# Mutational analysis of a minibinder against an acyl-CoA thioesterase

The target was an acyl-CoA thioesterase from Acidobacteriota, possibly a single domain of the protein. Its site comprised an exposed β-strand edge, adjoining loops and neighboring helices.

Target sequence: MGIVYHGAYVSWFEVARTEYCRAAGFPYRRMEDSGLLILVTRVECVYRRPARYDDRVLVRARVTELASRGLAFAYDVLDENGRRLADGASRHVFADVKGRPARAPEEVLEVLERFRGA

Starting 91-residue binder: MKIFISKYGLAILRDDGSFVLALKVGKKPKKPKPPFPPLVKSEKDRKKLLKKYPKELKKIAKEFAKVTGEDYEEIDAILFGNKKDNLEVIF

Backbone model:
């Protein structure tokens, strides 16, 4: 049973972030269809304890910054007993489909802000 | 709180805006897997999932309770009981 490669945690952050947006009502596909991309500009991960293949992990995510031009997330990766395996953060900018800076529509910001503070 | 069933697994959104997703660690470098088969495509699939994997879902519910401090009985009521309005399937 191998130890998970350190880069896999970034993919877990991505899944949690995309599922957060889906749960809020704006899945990435819908955003992309409307011409809005969320591009990662920075990722941090602090590794505390190893995870192994076939383990269950709990990825906790929350929005820490939200503005018309971008947002930030914070993450924890926990084992099934609540022990912290890793923690991290990511920063994002909104962009058009050509990758140029863009403002998120107010509808998107309102949904994310309301869902965040529910 | 709300509970979500998605193709990646089970998730809880707390009233403070924190979101917890239960994932099964997959082999590298691919994306993680759900802790149960990703068969949910409709509300009918939700009922089938709850019926087929009750032990696994209750185990994840206990993990959510431990990690978040939420009441296990509340999570159980959303999944299996009389608070199903707080349960949503997302695609």
């Amino acid at each position: 049973m191998g130890i998970v490669y350190h880069g896999a945690y970034v993919s877990w952050f991505e899944v949690a972030r995309t599922e957060y947006c889906r749960a809020a009502g704006f899945p990435y596909r819908r955003m992309e269809d409307s011409g809005l991309l969320i591009l990662v500009t920075r990722v941090e991960c602090v590794y505390r304890r190893p995870a192994r293949y076939d383990d269950r992990v709990l990825v906790r995510a929350r929005v820490t910054e939200l503005a018309s031009r971008g947002l930030a997330f914070a993450y924890d990766v926990l084992d099934e007993n609540g022990r912290r395996l890793a923690d991290g953060a990511s920063r994002h900018v909104f962009a058009d489909v050509k990758g140029r800076p863009a403002r998120a529509p107010e509808e998107v910001l309102e949904v994310l802000e309301r869902f965040r503070g529910a | 709180m709300k509970i979500f069933i998605s193709k990646y697994g089970l998730a809880i959104l707390r009233d403070d805006g924190s979101f917890v997703l239960a994932l099964k660690v997959g082999k590298k470098p691919k994306k993680p897997k759900p802790p149960f088969p990703p068969l949910v495509k409709s509300e009918k699939d939700r009922k089938k999932l709850l019926k087929k994997y009750p032990k696994e879902l209750k185990k994840i519910a206990k993990e959510f309770a431990k990690v978040t401090g939420e009441d296990y009985e509340e999570i159980d009521a959303i999944l299996f009981g009389n608070k199903k309005d707080n349960l949503e399937v997302i695609f």

All structures and binding outcomes described here were computed, and none was measured in an assay.

Binder strand 3 initially paired with the backbone of target V57, V59 and A61, while binder helix 2 covered target R56 and L58. Each design was made from, and compared with, the best one so far, termed the template. Residues belong to the binder unless labeled as the target's.

## D15E, K28R and I60M

In helix 2, I60 lay against target R56, whereas loop residues D15 and K28 made little or no contact. The mutations were predicted to be detrimental to binding. All three new residues only grazed the target, so looser packing at position 60 may have been responsible.

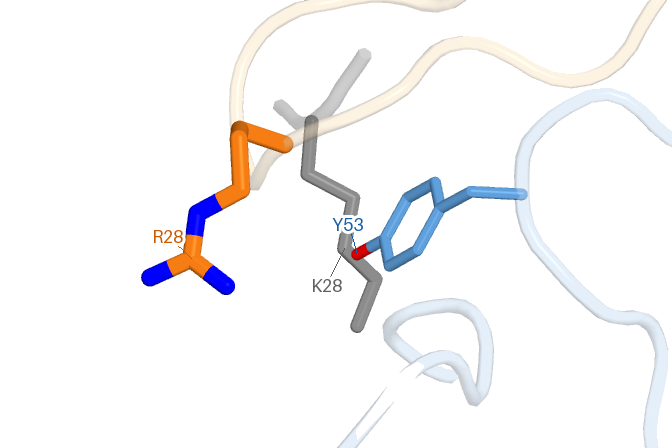
K28R beside target Y53, with the old binder overlaid on the new pose (old side chain gray, new orange, target blue). Each close-up shows one of several predicted models, with close polar atoms joined by dashes; the text counts only contacts that most of the models share.

## S6N, P32L, K66T and I90E

S6 hydrogen-bonded to target E19, and P32, K66 and I90 touched target W12/V15, N81 and R22/A23, respectively. The mutated interface was plausibly as stable as before. N6 kept the hydrogen bond and L32 the hydrophobic packing, perhaps cushioning losses at positions 66 and 90.

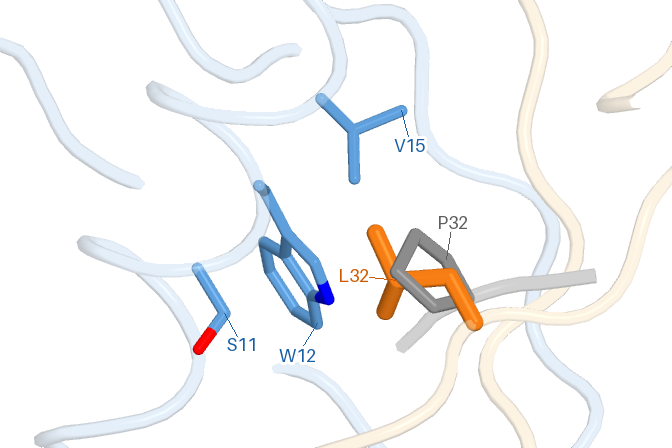
P32L with target S11, W12 and V15.

## D15H, K27P and F91L

Among these loop residues, D15 grazed the target's C-terminus, K27 rested on target Y53, and the F91 backbone bonded to target R22. Binding of the variant probably deteriorated. L91 kept the bond, but P27 scarcely reached target Y53, a possible cause.

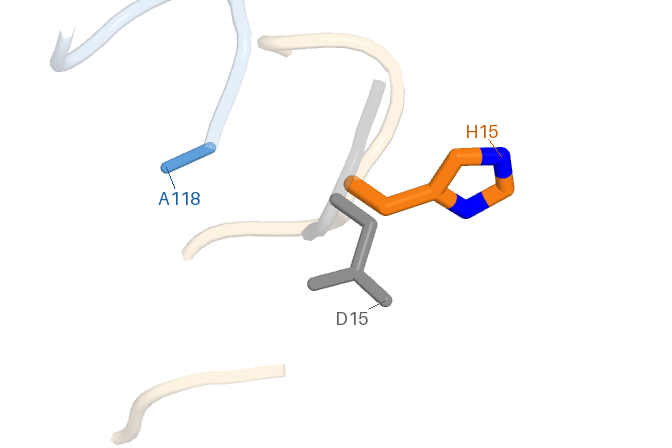
D15H near target A118.

## K28M and P35D

K28 had no stable partner, and P35, in the same loop, skimmed target R56. Computationally, this design bound less favorably than the template. M28 gained packing on target Y5 and D35 made no lasting contact; removing proline may have loosened the loop.

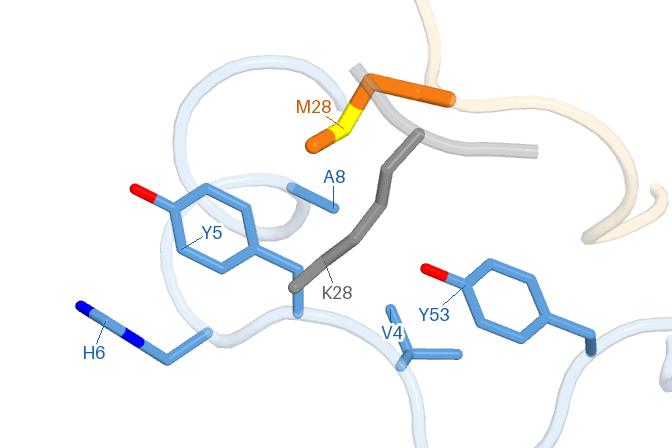
K28M with target Y5, A8 and Y53.

## L21I and G26S

L21, in strand 3, contacted target V15 and E19, while loop residue G26 brushed target Y53. Predicted binding improved, and this design became the template. I21 kept its backbone bond to target V59 and now touched target A16 and E19. S26 added no contact, suggesting a benefit from strand-favoring isoleucine, although neither mutation was tested alone.

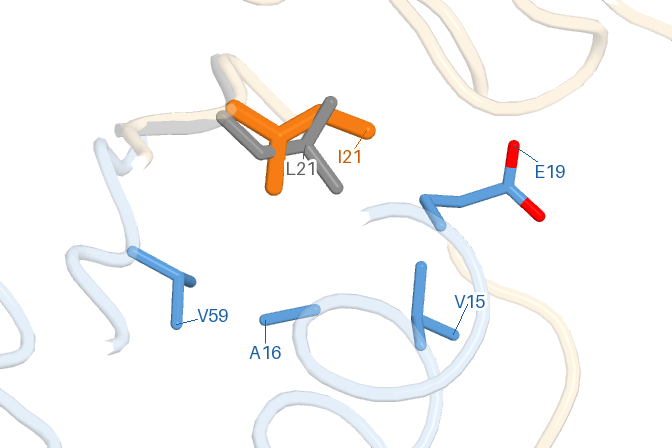
L21I among target V15, A16, E19 and V59.

## K24A, K59H and E63K

Loop residue K24 touched target D54; in helix 2, K59 lay near target R56 and E63 formed a salt bridge with it. The mutated binder was expected to bind more loosely. A24 lost its packing, H59 made only marginal contact, and K63 put an unpromising positive charge near that arginine.

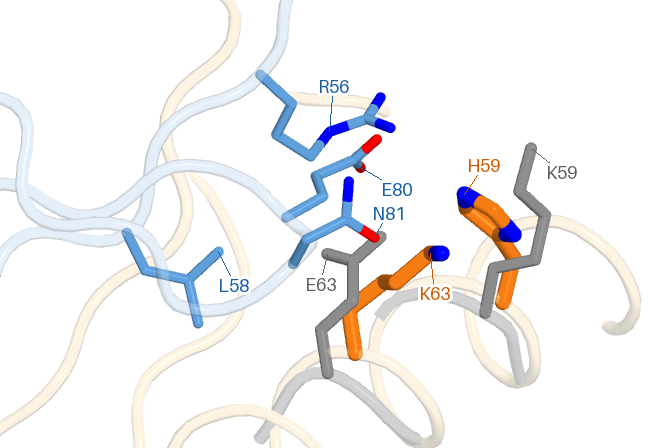
E63K and K59H with target R56 and E80.

## Y8F, L13H and I60N

Y8 covered target V15 and E19, L13 in strand 2 met target Y20, A23 and F115, and I60 touched target R56. The set was predicted to be strongly detrimental. F8 kept its contacts, H13 traded some packing for a bond to the target F115 backbone, and N60 largely disengaged. Losing the isoleucine or the tyrosine hydroxyl may have mattered.

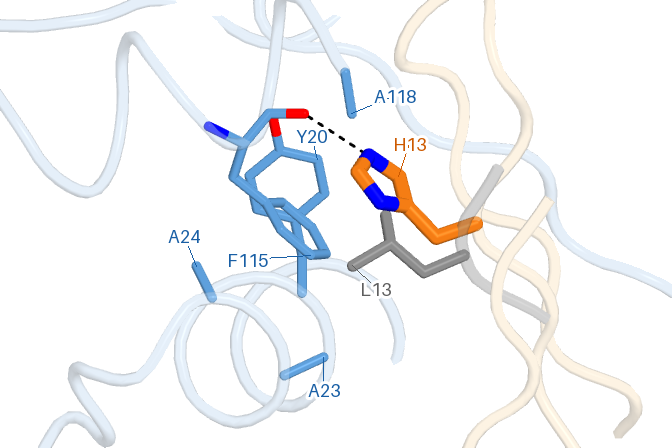
L13H with target Y20, A23 and F115.

## Y8F, L13I, F64W and F91I

Y8 and L13 lay on the target helices, F64 grazed target L58, and F91 bonded to target R22. The resulting interface was plausibly much less stable. F8 lost target V15, I13 retained only target F115, I91 lost the bond, and W64 had no steady partner. These losses may have compounded.

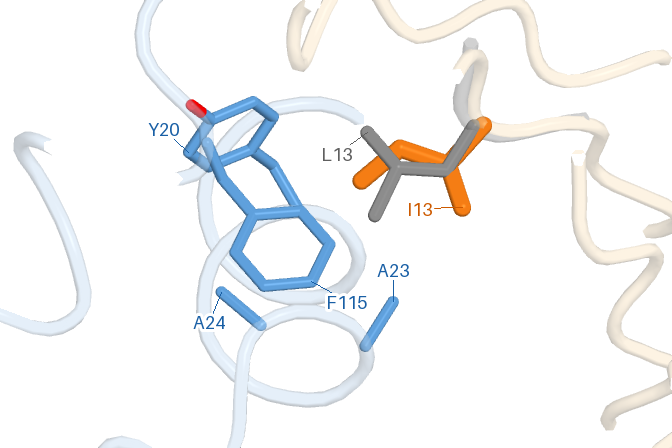
L13I beside target Y20, A23 and F115.

## D16I, G17D, E56W and I90M

D16 and G17 skimmed the target's C-terminal helix, E56 paired with target R56, and I90 touched target R22 and A23. Binding probably deteriorated sharply. D17 and M90 added packing, but W56 forfeited the salt bridge, and replacing glycine may have strained the turn into strand 3.

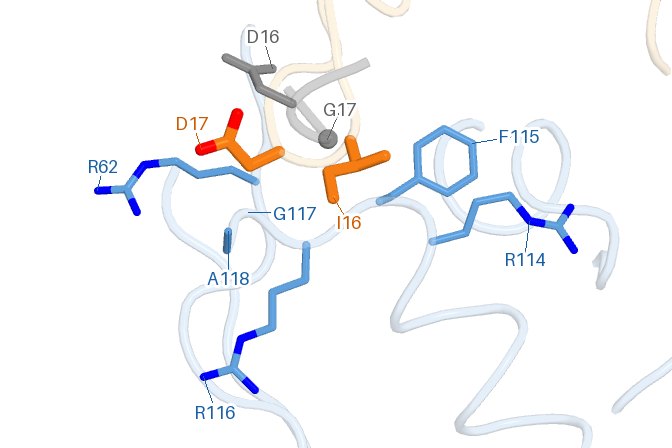
G17D and D16I near target F115, R116 and G117.

## F4V, L23T and F64Y

F4 touched target A23, L23 in strand 3 lay against target W12 and V15, and F64 brushed target L58. Computationally, the variant bound far less favorably than the template. It could not be placed reliably, leaving its contacts unknown; polar threonine may have suited the hydrophobic patch poorly.

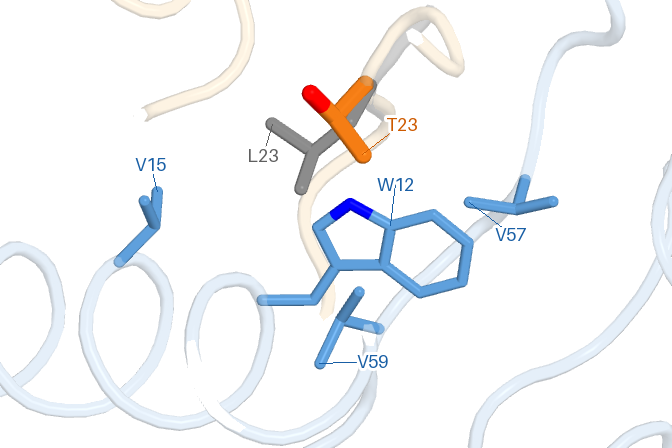
L23T with target W12, V15, V57 and V59.

## F4M, E63R, F64L and I90R

F4 and I90 both touched target A23, E63 paired with target R56, and F64 skimmed target L58. Modeled binding was severely impaired. R63 bonded to the target E80 backbone, but the salt bridge vanished, as did packing by A22, I60 and K66. Repulsion from target R56 may have displaced helix 2.

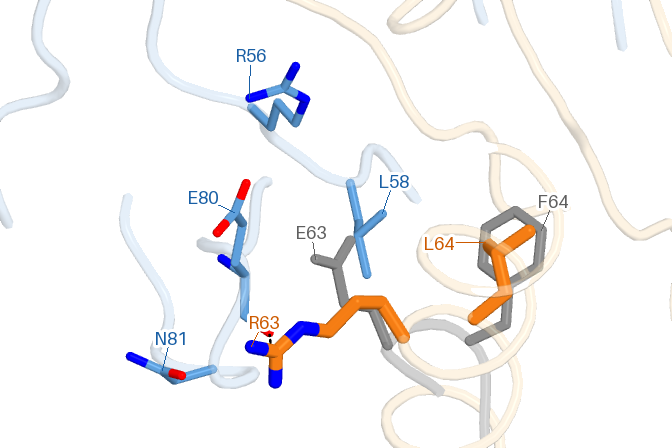
E63R and F64L with target R56, L58 and E80.

## G17V, V20I, L23I and K30T

V20 contacted target L58 and R60, L23 contacted target W12 and V15, and G17 and K30 were peripheral. The binder was expected to bind as before. I20 kept both partners and I23 met target W12, V57 and V59, suggesting that similar aliphatic side chains were interchangeable here.

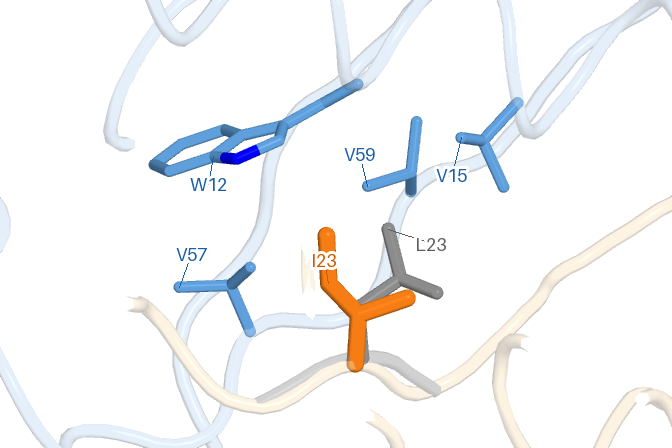
L23I among target W12, V15, V57 and V59.

## S18F and A22Q

In strand 3, S18 grazed target A61 and A22 abutted target R56. The pair was predicted to be highly detrimental. F18 packed along target R60 to R62, and Q22 hydrogen-bonded to target R56. However, L13, F19 and P32 each lost a contact, so the added bulk may have shifted the binder.

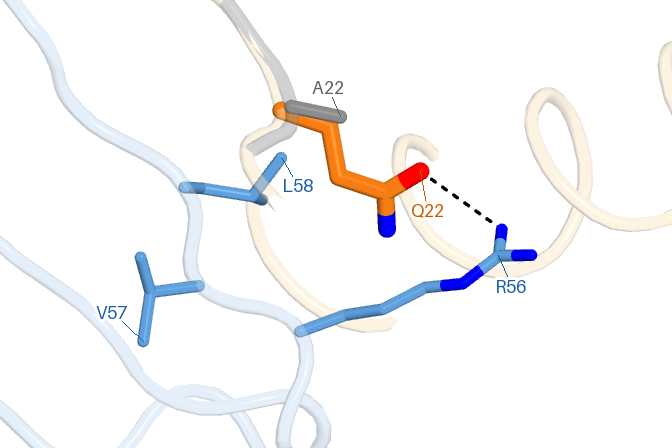
A22Q with target R56, V57 and L58.

## K24Q and V25P

K24 touched target D54, while V25 packed widely and made backbone bonds to target D54 and D55. The interface was plausibly just as stable afterward. P25, lacking an amide hydrogen, made neither bond but still met target W12, Y53 and V57. A bond from Q24 to the target D54 backbone perhaps compensated.

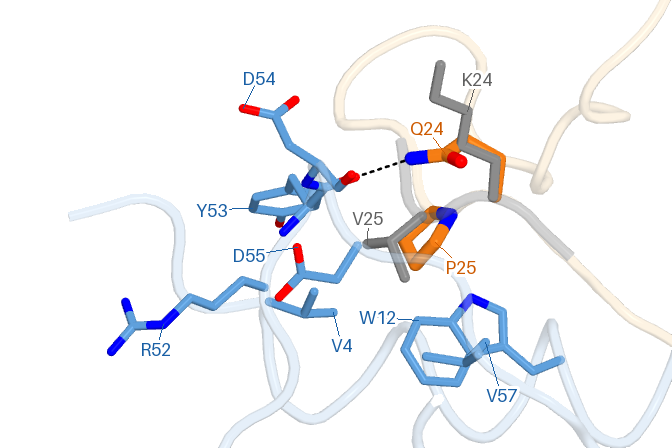
V25P and K24Q with target W12, Y53, D54 and D55.

## I21M, A22P and K59Y

I21 touched target A16 and E19, while A22 and K59 adjoined target R56. Binding probably worsened greatly. M21 kept its contacts, P22 moved to target L58, Y59 disengaged, and E56 lost its salt bridge. Proline likely distorted the pairing strand.

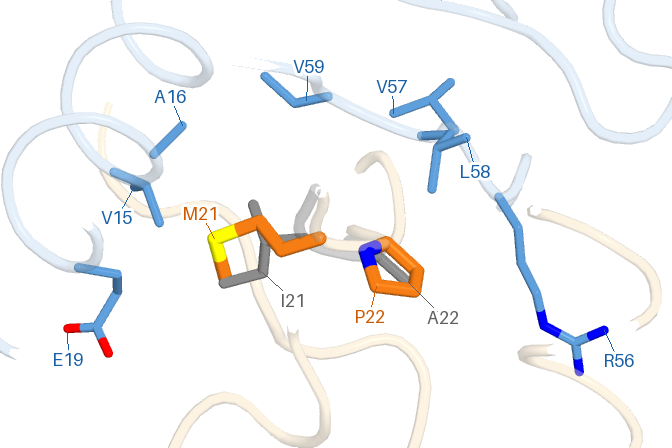
I21M and A22P with target A16, E19, R56 and L58.

## L13Q, S18E and P29G

L13 met target Y20, A23 and F115, S18 skimmed target A61, and loop residue P29 contacted target Y5, A8 and S11. Computationally, this design bound more favorably than the template and replaced it. E18 formed a salt bridge with target R60, and Q13 bonded to the target F115 backbone. Together these apparently outweighed the contacts lost at position 29.

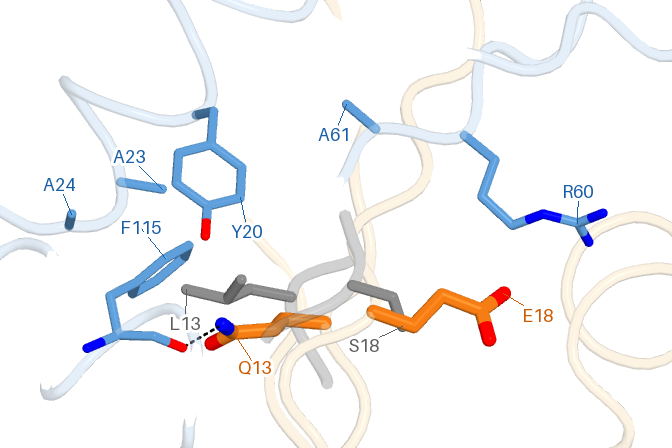
L13Q and S18E with target Y20, R60 and F115.

## K24Q, V25P, K28D and E63S

K24 and V25 held the target loop around D54, K28 now touched target Y5, and E63 lay between target R56 and E80. Predicted binding improved, and all four mutations were carried forward. Q24 bonded to the target Y53 backbone, P25 stayed on target W12, and D28 made no steady contact. S63 gave up the salt bridge but bonded to the target E80 backbone, probably also relieving repulsion. Because K24Q with V25P had been neutral on the previous template, E63S or K28D was the likelier contributor.

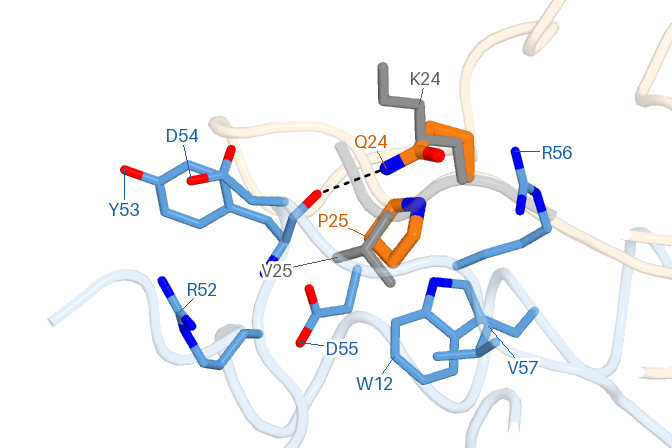
V25P and K24Q beside target W12, Y53 and V57.

## K7E, Q13N, I21M and L23P

K7 had no stable partner, Q13 bonded to target F115, and I21 and L23 paired with target V59 and V57. The variant was expected to bind much more loosely. N13 lost its hydrogen bond, and P23 lost both strand pairing and packing on target W12 and V15, likely the main damage.

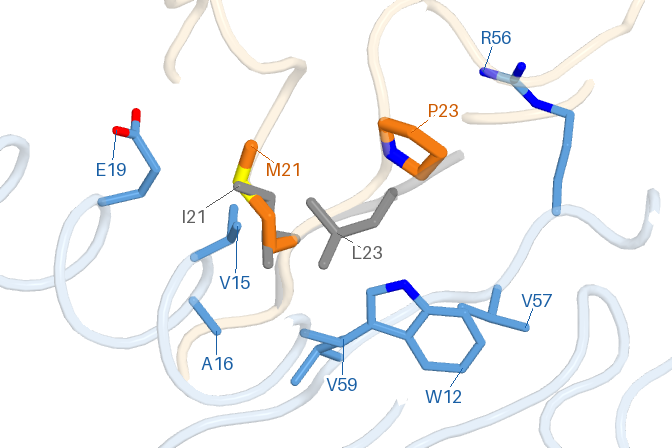
I21M and L23P with target W12, V15, V57 and V59.

## K52E and F64I

K52, in helix 1, lacked a steady contact, and F64 rested on target L58. These mutations were predicted to be neutral, so the template was retained. I64 kept that packing, and new salt bridges from D16 and E18 to target R62 may have balanced losses at S63 and K66.

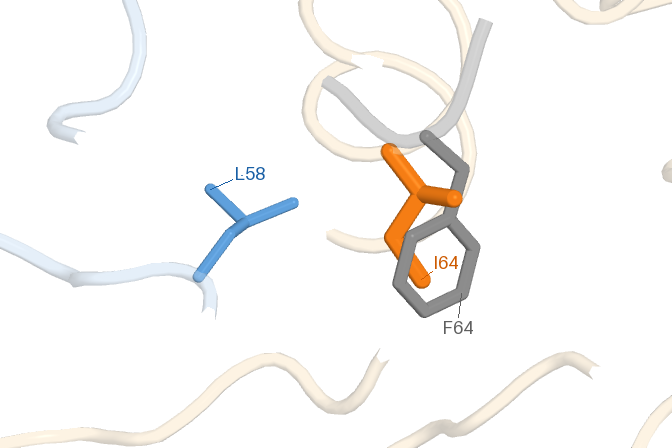
F64I beside target L58.

## Final design and site preferences

The best design carried L13Q, S18E, L21I, K24Q, V25P, G26S, K28D, P29G and E63S. It was predicted to bind far better than the starting binder, with a confidently modeled interface.

Final sequence: MKIFISKYGLAIQRDDGEFVIALQPSKDGKKPKPPFPPLVKSEKDRKKLLKKYPKELKKIAKSFAKVTGEDYEEIDAILFGNKKDNLEVIF

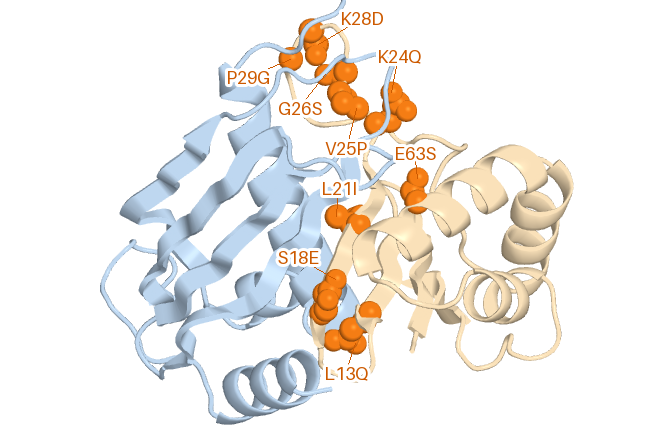
The final complex, with the target pale blue, the binder pale orange and mutated side chains as orange spheres.

The predictions favored an unbroken strand paired with target V57, V59 and A61, bearing hydrophobic side chains: F19, valine or isoleucine at 20, I21, and leucine or isoleucine at 23. Small A22 accompanied them, and valine or proline at 25 covered target W12 and Y53. Around this core, the favored designs placed glutamate at 18 against target R60, glutamine at 13 by target F115, and serine at 63 by target E80, while retaining Y8, E56 and I60.

The predictions disfavored proline at 22 or 23, threonine at 23, combined bulk at 18 and 22, and positive charge at 63. Additional contacts alone did not ensure better predicted binding. Because mutations were always made in groups, these positional preferences remained inferences.